A phenylalanine at the end of a helix is the landmark of this site, with small residues and a proline preceding it and aspartates on either side. The target is a hemerythrin-like domain-containing protein from Actinomycetes, and the binder is a 65-residue helical minibinder. All structures and binding outcomes here are computational estimates, and none has been measured.

Target: MCEYCGCQSLAAIDGLTREHDAVVDLIGRVRDAHRDGRVTAMAELAREIGAVLAPHTEVEEGGLFPAMALEFPEQIAALEDEHRRIEAVLYEANGPFLNDPTWPRRLIDALGLLREHILKEQDGVFPAALAFLDPEHWEVVEEVRARVGSALPRSLP

Starting binder: SELERELRRLLRYIKRGESRKARRLAREIARRYRLRDVIRVLYSLVKSGKMTKREAIRVLREVLR

The predicted pose of the binder on its target:
């Protein structure tokens, strides 16, 4: 058991990263369904993506992003804007999409944006957070995670 | 390392208020190195005592500009 902030920060980032991996897998499945013309399958997969992302984005926006925004406000604002844009397209899978012929393409485009978003977090935001955030920031992140949970069970190595 | 020397030089330009030199060097660093590598070297400089955490954040902000 780690008694200091290093283990707490690594556990928090590991959880977010595993959620990213699950989302990337689901994106591939959406692309397969789109290639096959299976719009109902795309909607089901979009709802699965949304289920993973809902607690994920709460951990980010309630804990990690506020801490990072103190020094990197423009970068964080851009990431939050991307969250809203992606969420808007995913949310349409929950209602009657009413045979909107544009939705399948719009979903593919939003998922492309989501893939690039994940890379920015993993290559920039997460490393910067690990390097520069204080233990009290990670305590807040863990408090948010405890409240919202995760769509993924913790996988033990 | 070359990146370490450049980041320490960038800090010196920032501290001296040499804004044009700082911006030019920061853009060159951003062009030549991945952000993850810049952050890793800055963290190493902080842990070795060659740079304070505040200074490393100032350098990173300049690279991101």
């Amino acid at each position: 058991m780690c008694e200091y902030c290093g283990c707490q920060s690594l556990a928090a980032i590991d959880g977010l990263t595993r959620e990213h991996d699950a989302v990337v897998d689901l994106i591939g499945r959406v692309r397969d369904a789109h290639r096959d013309g299976r719009v109902t399958a795309m909607a089901e997969l979009a709802r699965e993506i949304g289920a993973v992302l809902a607690p994920h984005t709460e951990v980010e926006e309630g804990g990690l992003f506020p801490a990072m925004a103190l020094e990197f406000p423009e970068q964080i604002a851009a990431l939050e804007d991307e969250h809203r844009r992606i969420e808007a397209v995913l949310y349409e899978a929950n209602g009657p999409f009413l045979n909107d012929p544009t939705w399948p393409r719009r979903l593919i485009d939003a998922l492309g944006l989501l893939r690039e978003h994940i890379l920015k977090e993993q290559d920039g935001v997460f490393p910067a957070a690990l390097a520069f955030l204080d233990p009290e920031h990670w305590e807040v992140v863990e408090e948010v995670r405890a409240r919202v949970g995760s769509a993924l069970p913790r996988s033990l190595p | 390392s070359e990146l370490e020397r450049e980041l320490r030089r960038l800090l010196r330009y920032i501290k001296r208020g040499e804004s044009r030199k700082a911006r030019r060097l920061a853009r060159e660093i951003a062009r030549r190195y991945r952000l993850r590598d810049v952050i890793r070297v800055l963290y190493s400089l902080v842990k070795s005592g060659k740079m304070t955490k505040r200074e490393a954040i100032r350098v990173l902000r300049e690279v991101l500009r």

That landmark is the target's Phe132. The binder's third helix lies along target residues Gln122 to Ala131, while its fourth covers Phe132, Glu71 and Phe72. Replacements are always in the binder, and each mutant is compared with the working design, the best so far, which is initially the starting sequence.

Y43K replaces the binder's Tyr43, which rests against the target's Ala131 from the third helix. Predicted affinity falls. Lysine still reaches Ala131, but a flexible, charged chain probably covers that methyl group less well than a ring does.

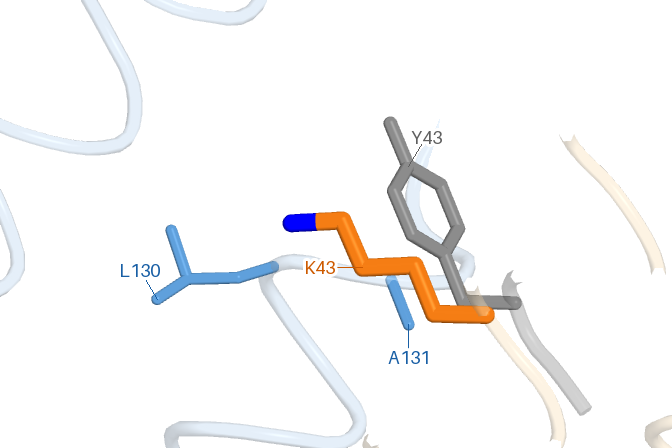
Y43K beside target Leu130 and Ala131, with the old side chain gray, the new one orange and target residues blue. Here and below, any dashes link polar atoms that lie close in one sampled model; the description keeps to bonds found in a majority of the models.

In L35N+Y43I+R61Y, the outgoing leucine touches target Gly124, the tyrosine touches Ala131, and the arginine lies against Phe72 while hydrogen bonding to the Glu71 backbone. The modelled interaction gets much weaker. No reliable binding arrangement emerges, and with both helices altered the blame cannot be assigned.

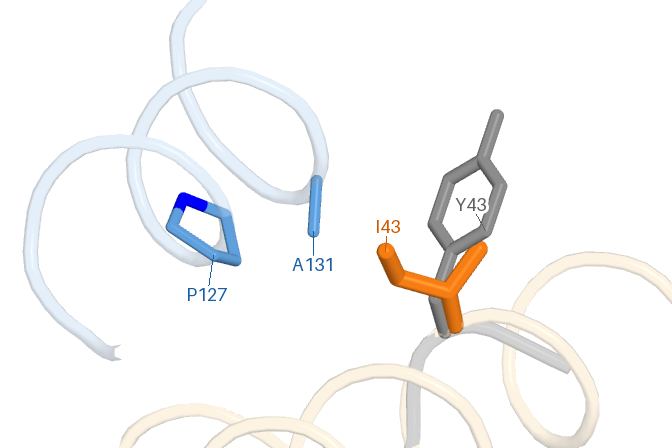
Y43I near target Pro127 and Ala131, overlaid on the earlier design's pose.

R36N+I39F+K53I also spans both helices. Binder Arg36 pairs with target Asp123 and hydrogen bonds to the Gln122 backbone, and Ile39 sits on Gly124, Pro127 and Ala128. Binder Lys53 lies against Phe132, hydrogen bonds to its backbone and forms a salt bridge with Asp134. The combination is computed to be very unfavorable, leaving the binder's placement uncertain. Lost charge pairs or crowding by the new ring could be responsible.

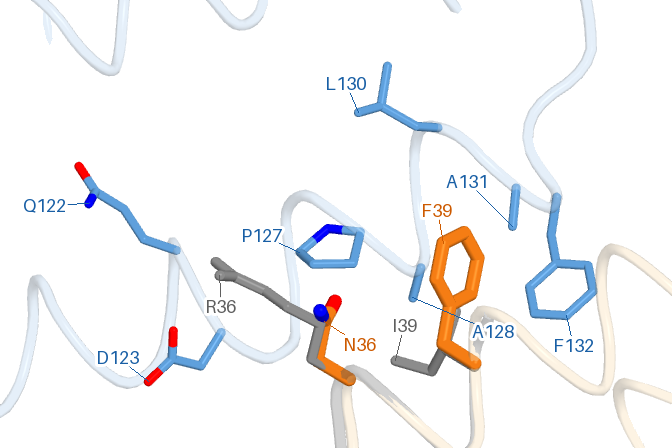
I39F and R36N near target Asp123, Pro127 and Ala128, overlaid on the earlier pose.

L64A trims a leucine near the binder's C-terminus that contacts target Phe72. Predicted affinity is essentially unchanged, and the replacement is not kept. The ring contact goes, while Ala64 makes a backbone hydrogen bond to target Gln75 and binder Arg61 gains a salt bridge with Glu71. These may offset the loss.

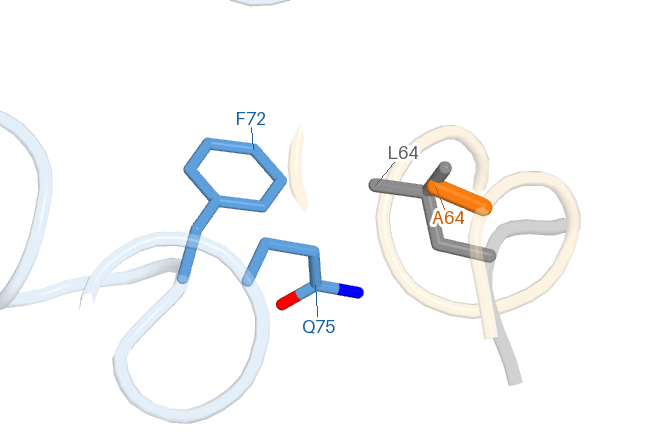
L64A beside target Phe72 and Gln75.

R36N+I39M+K53R changes the binder's partners for the two aspartates, along with the isoleucine over target Gly124. It is predicted to destabilize the complex severely, and no dependable pose is found. Keeping a positive charge at 53 and a hydrophobic chain at 39 does not suffice here, though the loss of Arg36 alone might explain that.

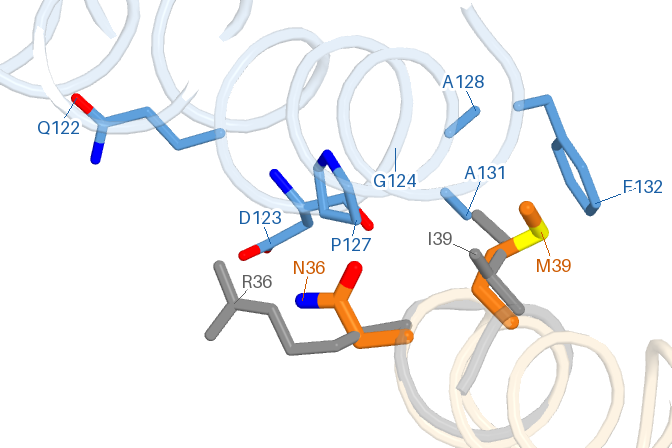
I39M and R36N near target Asp123, Gly124 and Pro127, overlaid on the earlier pose.

K53G+L60I+R61M stays within the fourth helix, where Lys53 meets target Phe132 and Asp134, Leu60 touches both Phe72 and Phe132, and Arg61 meets Glu71 and Phe72. Predicted affinity drops sharply. The binder has no well-defined placement, plausibly because polar contacts vanish while glycine loosens the helix and isoleucine reshapes the surface facing the rings.

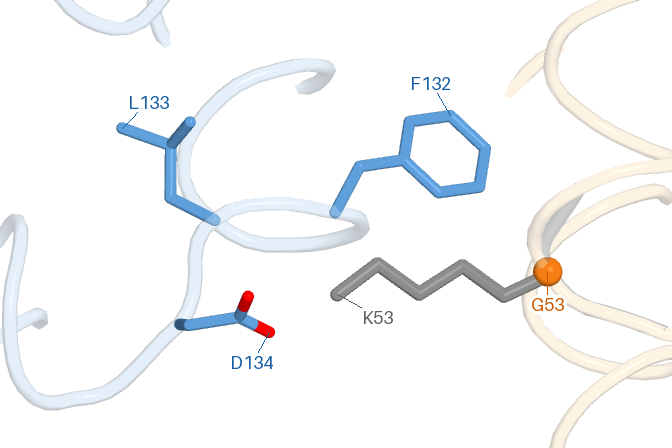
K53G near target Phe132, Leu133 and Asp134, overlaid on the earlier pose.

L35F+R36N+I39E replaces the third-helix residues covering the target from Gln122 to Ala128. The result is computed to be strongly unfavorable, with no trustworthy pose. Removing a cation and adding a carboxylate near target Asp123 is a likely problem, although the individual effects cannot be separated.

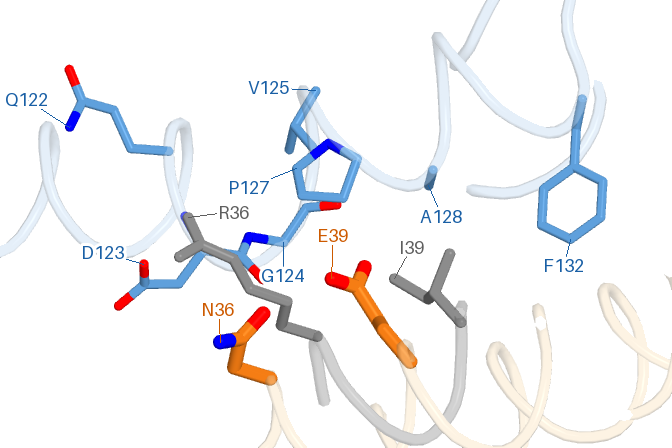
I39E and R36N near target Asp123, Gly124 and Pro127.

I39K alters only the isoleucine seated on target Gly124, Pro127 and Ala128. The modelled interaction weakens drastically, and the binder no longer docks convincingly. These small residues form a shallow nonpolar seat, where a lysine would probably fit poorly and bury its charge without a partner.

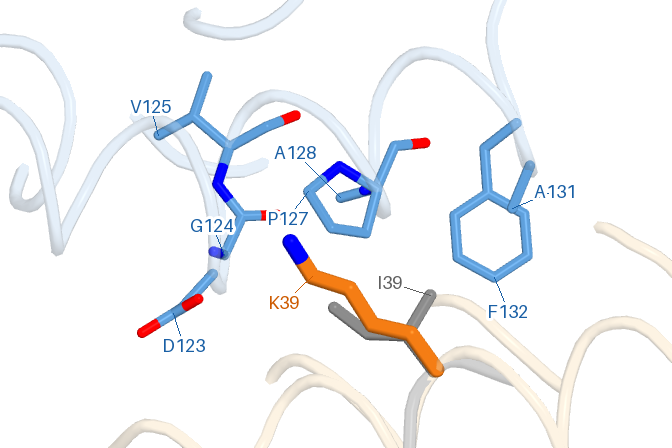
I39K near target Gly124, Pro127 and Ala128, overlaid on the earlier pose.

L35P+R58E+R61K replaces the leucine on target Gly124, an arginine with no consistent target contact, and the arginine beside Glu71 and Phe72. Predicted affinity rises, and this mutant becomes the working design. Binder Pro35 and Arg36 now press against target Asp123, while Lys61 forms a salt bridge with Glu71 and keeps the Phe72 contact. Proline often suits the start of a helix and may steady this one. Glu58 puts a negative charge near target Glu71, so it could be merely tolerated.

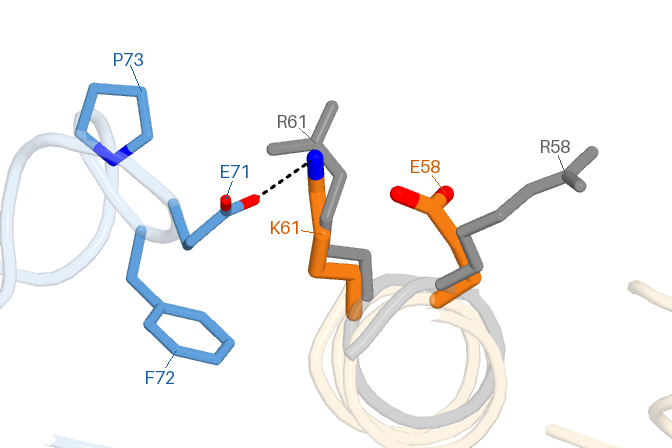
R61K and R58E beside target Glu71, Phe72 and Pro73.

L64A returns in this new background, where Leu64 touches target Phe72 and already has the backbone hydrogen bond to Gln75. The replacement is predicted to stabilize the complex and joins the working design. Alanine keeps the hydrogen bond and gives up the ring contact, which does not explain a gain. Its neutral result earlier suggests that the benefit depends on the other replacements.

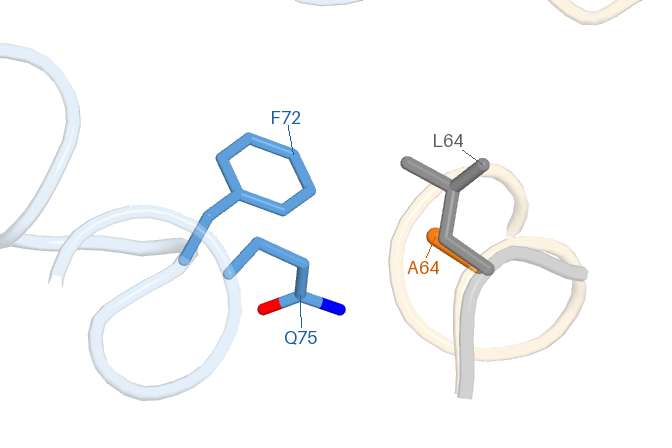
L64A in the new background, beside target Phe72 and Gln75.

R34S+K53A+K61R touches the binder's links to several target acids: loop residue Arg34 pairs with Asp123 in the working design, Lys53 with Asp134, and Lys61 with Glu71. The modelled interaction becomes far weaker, and the pose is unresolved. Serine and alanine cannot form salt bridges, which seems a likelier cause than restoring the original arginine at 61.

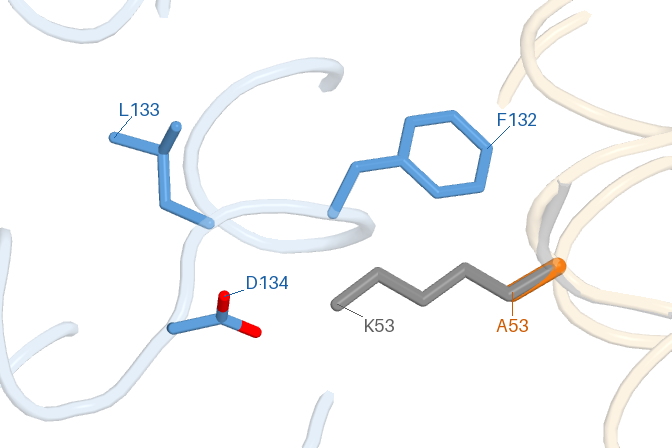
K53A near target Phe132, Leu133 and Asp134, overlaid on the earlier pose.

R40Y replaces a third-helix arginine that only grazes target Glu3 and Tyr4. The computed effect is neutral, so Arg40 stays. Tyrosine finds no lasting contact, suggesting that this position contributes little.

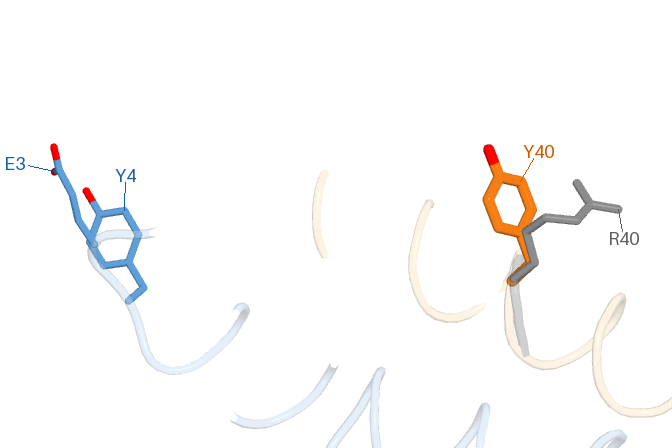
R40Y near target Glu3 and Tyr4.

R36F+Y43F+A56L changes the arginine now touching target Gln122, Asp123 and Pro127, the tyrosine against Tyr4 and Ala131, and the alanine against Phe132. Predicted affinity falls steeply. No credible arrangement remains to inspect, but phenylalanine cannot reproduce the arginine's salt bridge, and leucine may be too large for the space beside Phe132.

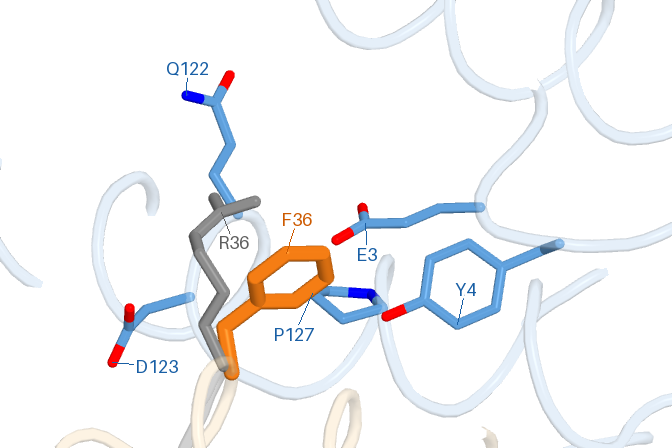
R36F near target Gln122, Asp123 and Pro127, overlaid on the earlier pose.

R36E reverses the charge of that same arginine, a partner of target Asp123 and the Gln122 backbone. This is computed to be highly unfavorable. Glutamate retains the Pro127 contact and a backbone-to-backbone hydrogen bond with Asp123, but the salt bridge and the Gln122 bond disappear, and binder Pro35 loses touch with Asp123. With two carboxylates now close together, repulsion probably compounds the lost attraction.

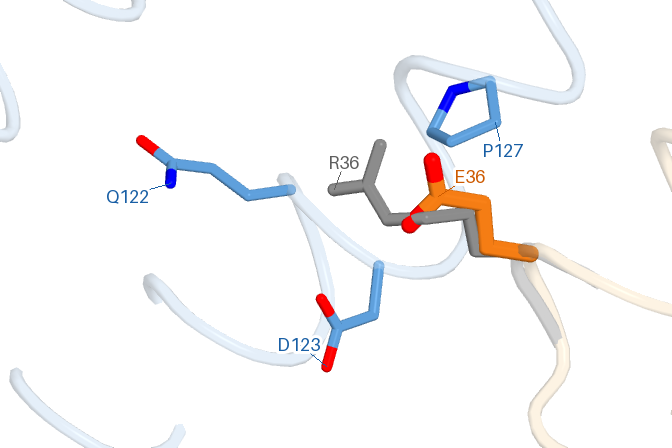
R36E beside target Gln122, Asp123 and Pro127.

K53Y puts an aromatic ring in place of the lysine spanning target Phe132 and Asp134. It is predicted to destabilize the complex greatly, and the binder's position becomes uncertain. Lysine seems to suit this spot because its carbon chain lies on the ring while its amine serves the backbone carbonyl and the aspartate, a combination tyrosine cannot supply.

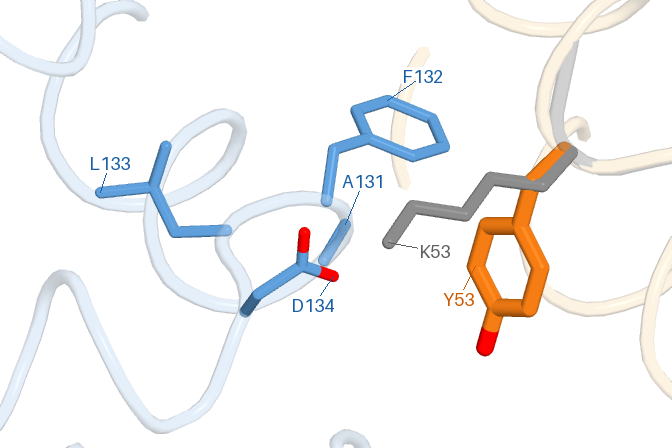
K53Y near target Phe132 and Asp134, overlaid on the earlier pose.

R32K changes a second-helix arginine with no persistent target contact. Predicted affinity holds level, and the working design is unchanged. Lysine preserves the charge and likewise stays clear of the target.

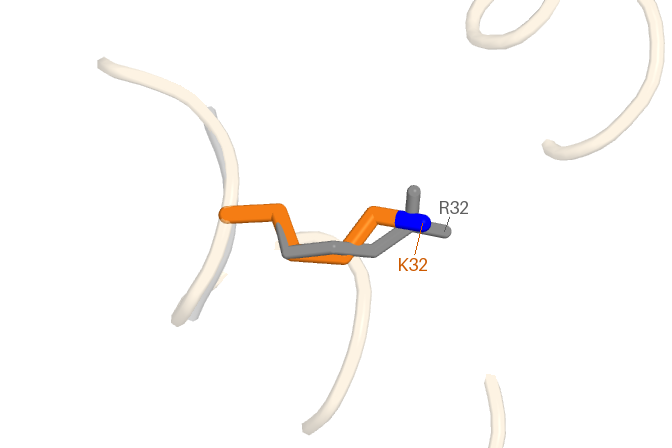
R32K, with no target residue close enough to be drawn.

R34D+R36K+K53F replaces both arginines paired with target Asp123 and the lysine at Phe132 and Asp134. The modelled interaction gets much weaker, with no settled pose. A new acid near Asp123 and an uncharged ring at 53 are both plausible causes, so this says little about whether lysine alone could serve at 36.

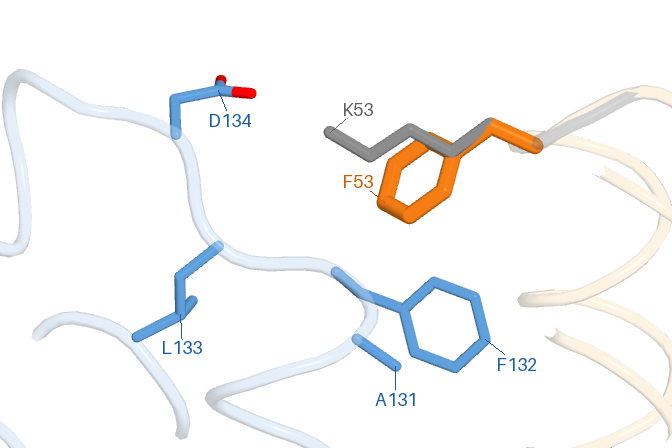
K53F near target Phe132 and Asp134, overlaid on the earlier pose.

K47R swaps a third-helix lysine that makes no regular contact with the target. The computed outcome is about the same, and Lys47 is retained. Arginine just brushes target Cys5, apparently too lightly to matter.

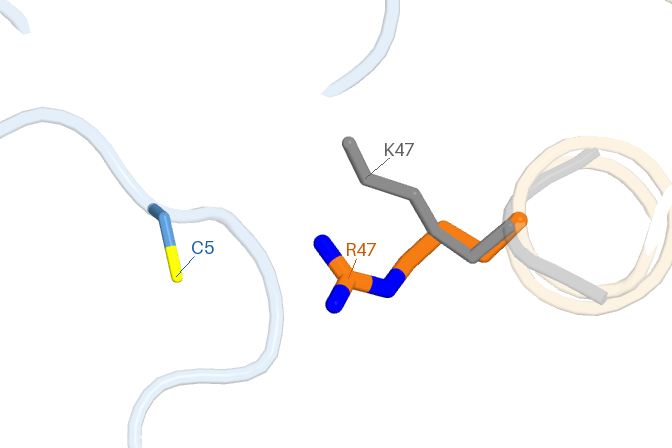
K47R near target Cys5.

P35L restores the original leucine in place of the proline against target Asp123. Predicted affinity falls, so proline stays. Leucine goes back to touching Gly124. This isolated reversal supports a real share for proline in the earlier predicted gain, perhaps through its Asp123 contact or by shaping the helix turn that presents Arg36.

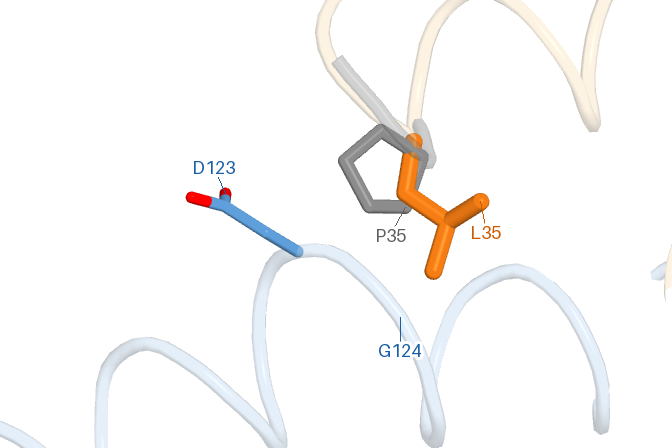
P35L beside target Asp123 and Gly124.

The best design overall carries L35P+R58E+R61K+L64A. Its modelled interaction is much stronger than that of the starting binder, and its interface is predicted with confidence.

Final binder: SELERELRRLLRYIKRGESRKARRLAREIARRYRPRDVIRVLYSLVKSGKMTKREAIEVLKEVAR

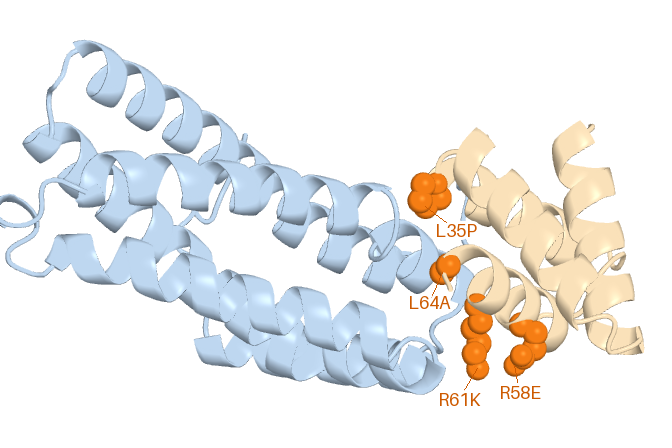
The final complex, with the target pale blue, the binder pale orange and the side chains that differ from the start as orange spheres.

The predictions favor a binder with a nonpolar center and positive charges reaching the target's surrounding acids. The clearest preferences are for binder Arg36 at target Asp123 and the Gln122 backbone, a hydrophobic side chain like Ile39 on Gly124, Pro127 and Ala128, and Lys53 across Phe132 and Asp134. Proline is preferred to leucine at 35, and tyrosine to lysine at 43, over target Ala131.

Binder Ala56, Ile57 and Leu60 provide nonpolar cover for the target's phenylalanines, while Arg34 pairs with Asp123, and Arg54 and Lys61 pair with Glu71. None of these was changed alone, so their individual importance is less certain. Alanine at 64 is favored once the other retained replacements are present, and positions 32, 40 and 47 accept the replacements tried without benefit. Above all, the predictions argue against an acid at 36, a charge in the seat at 39, and an aromatic ring in place of Lys53.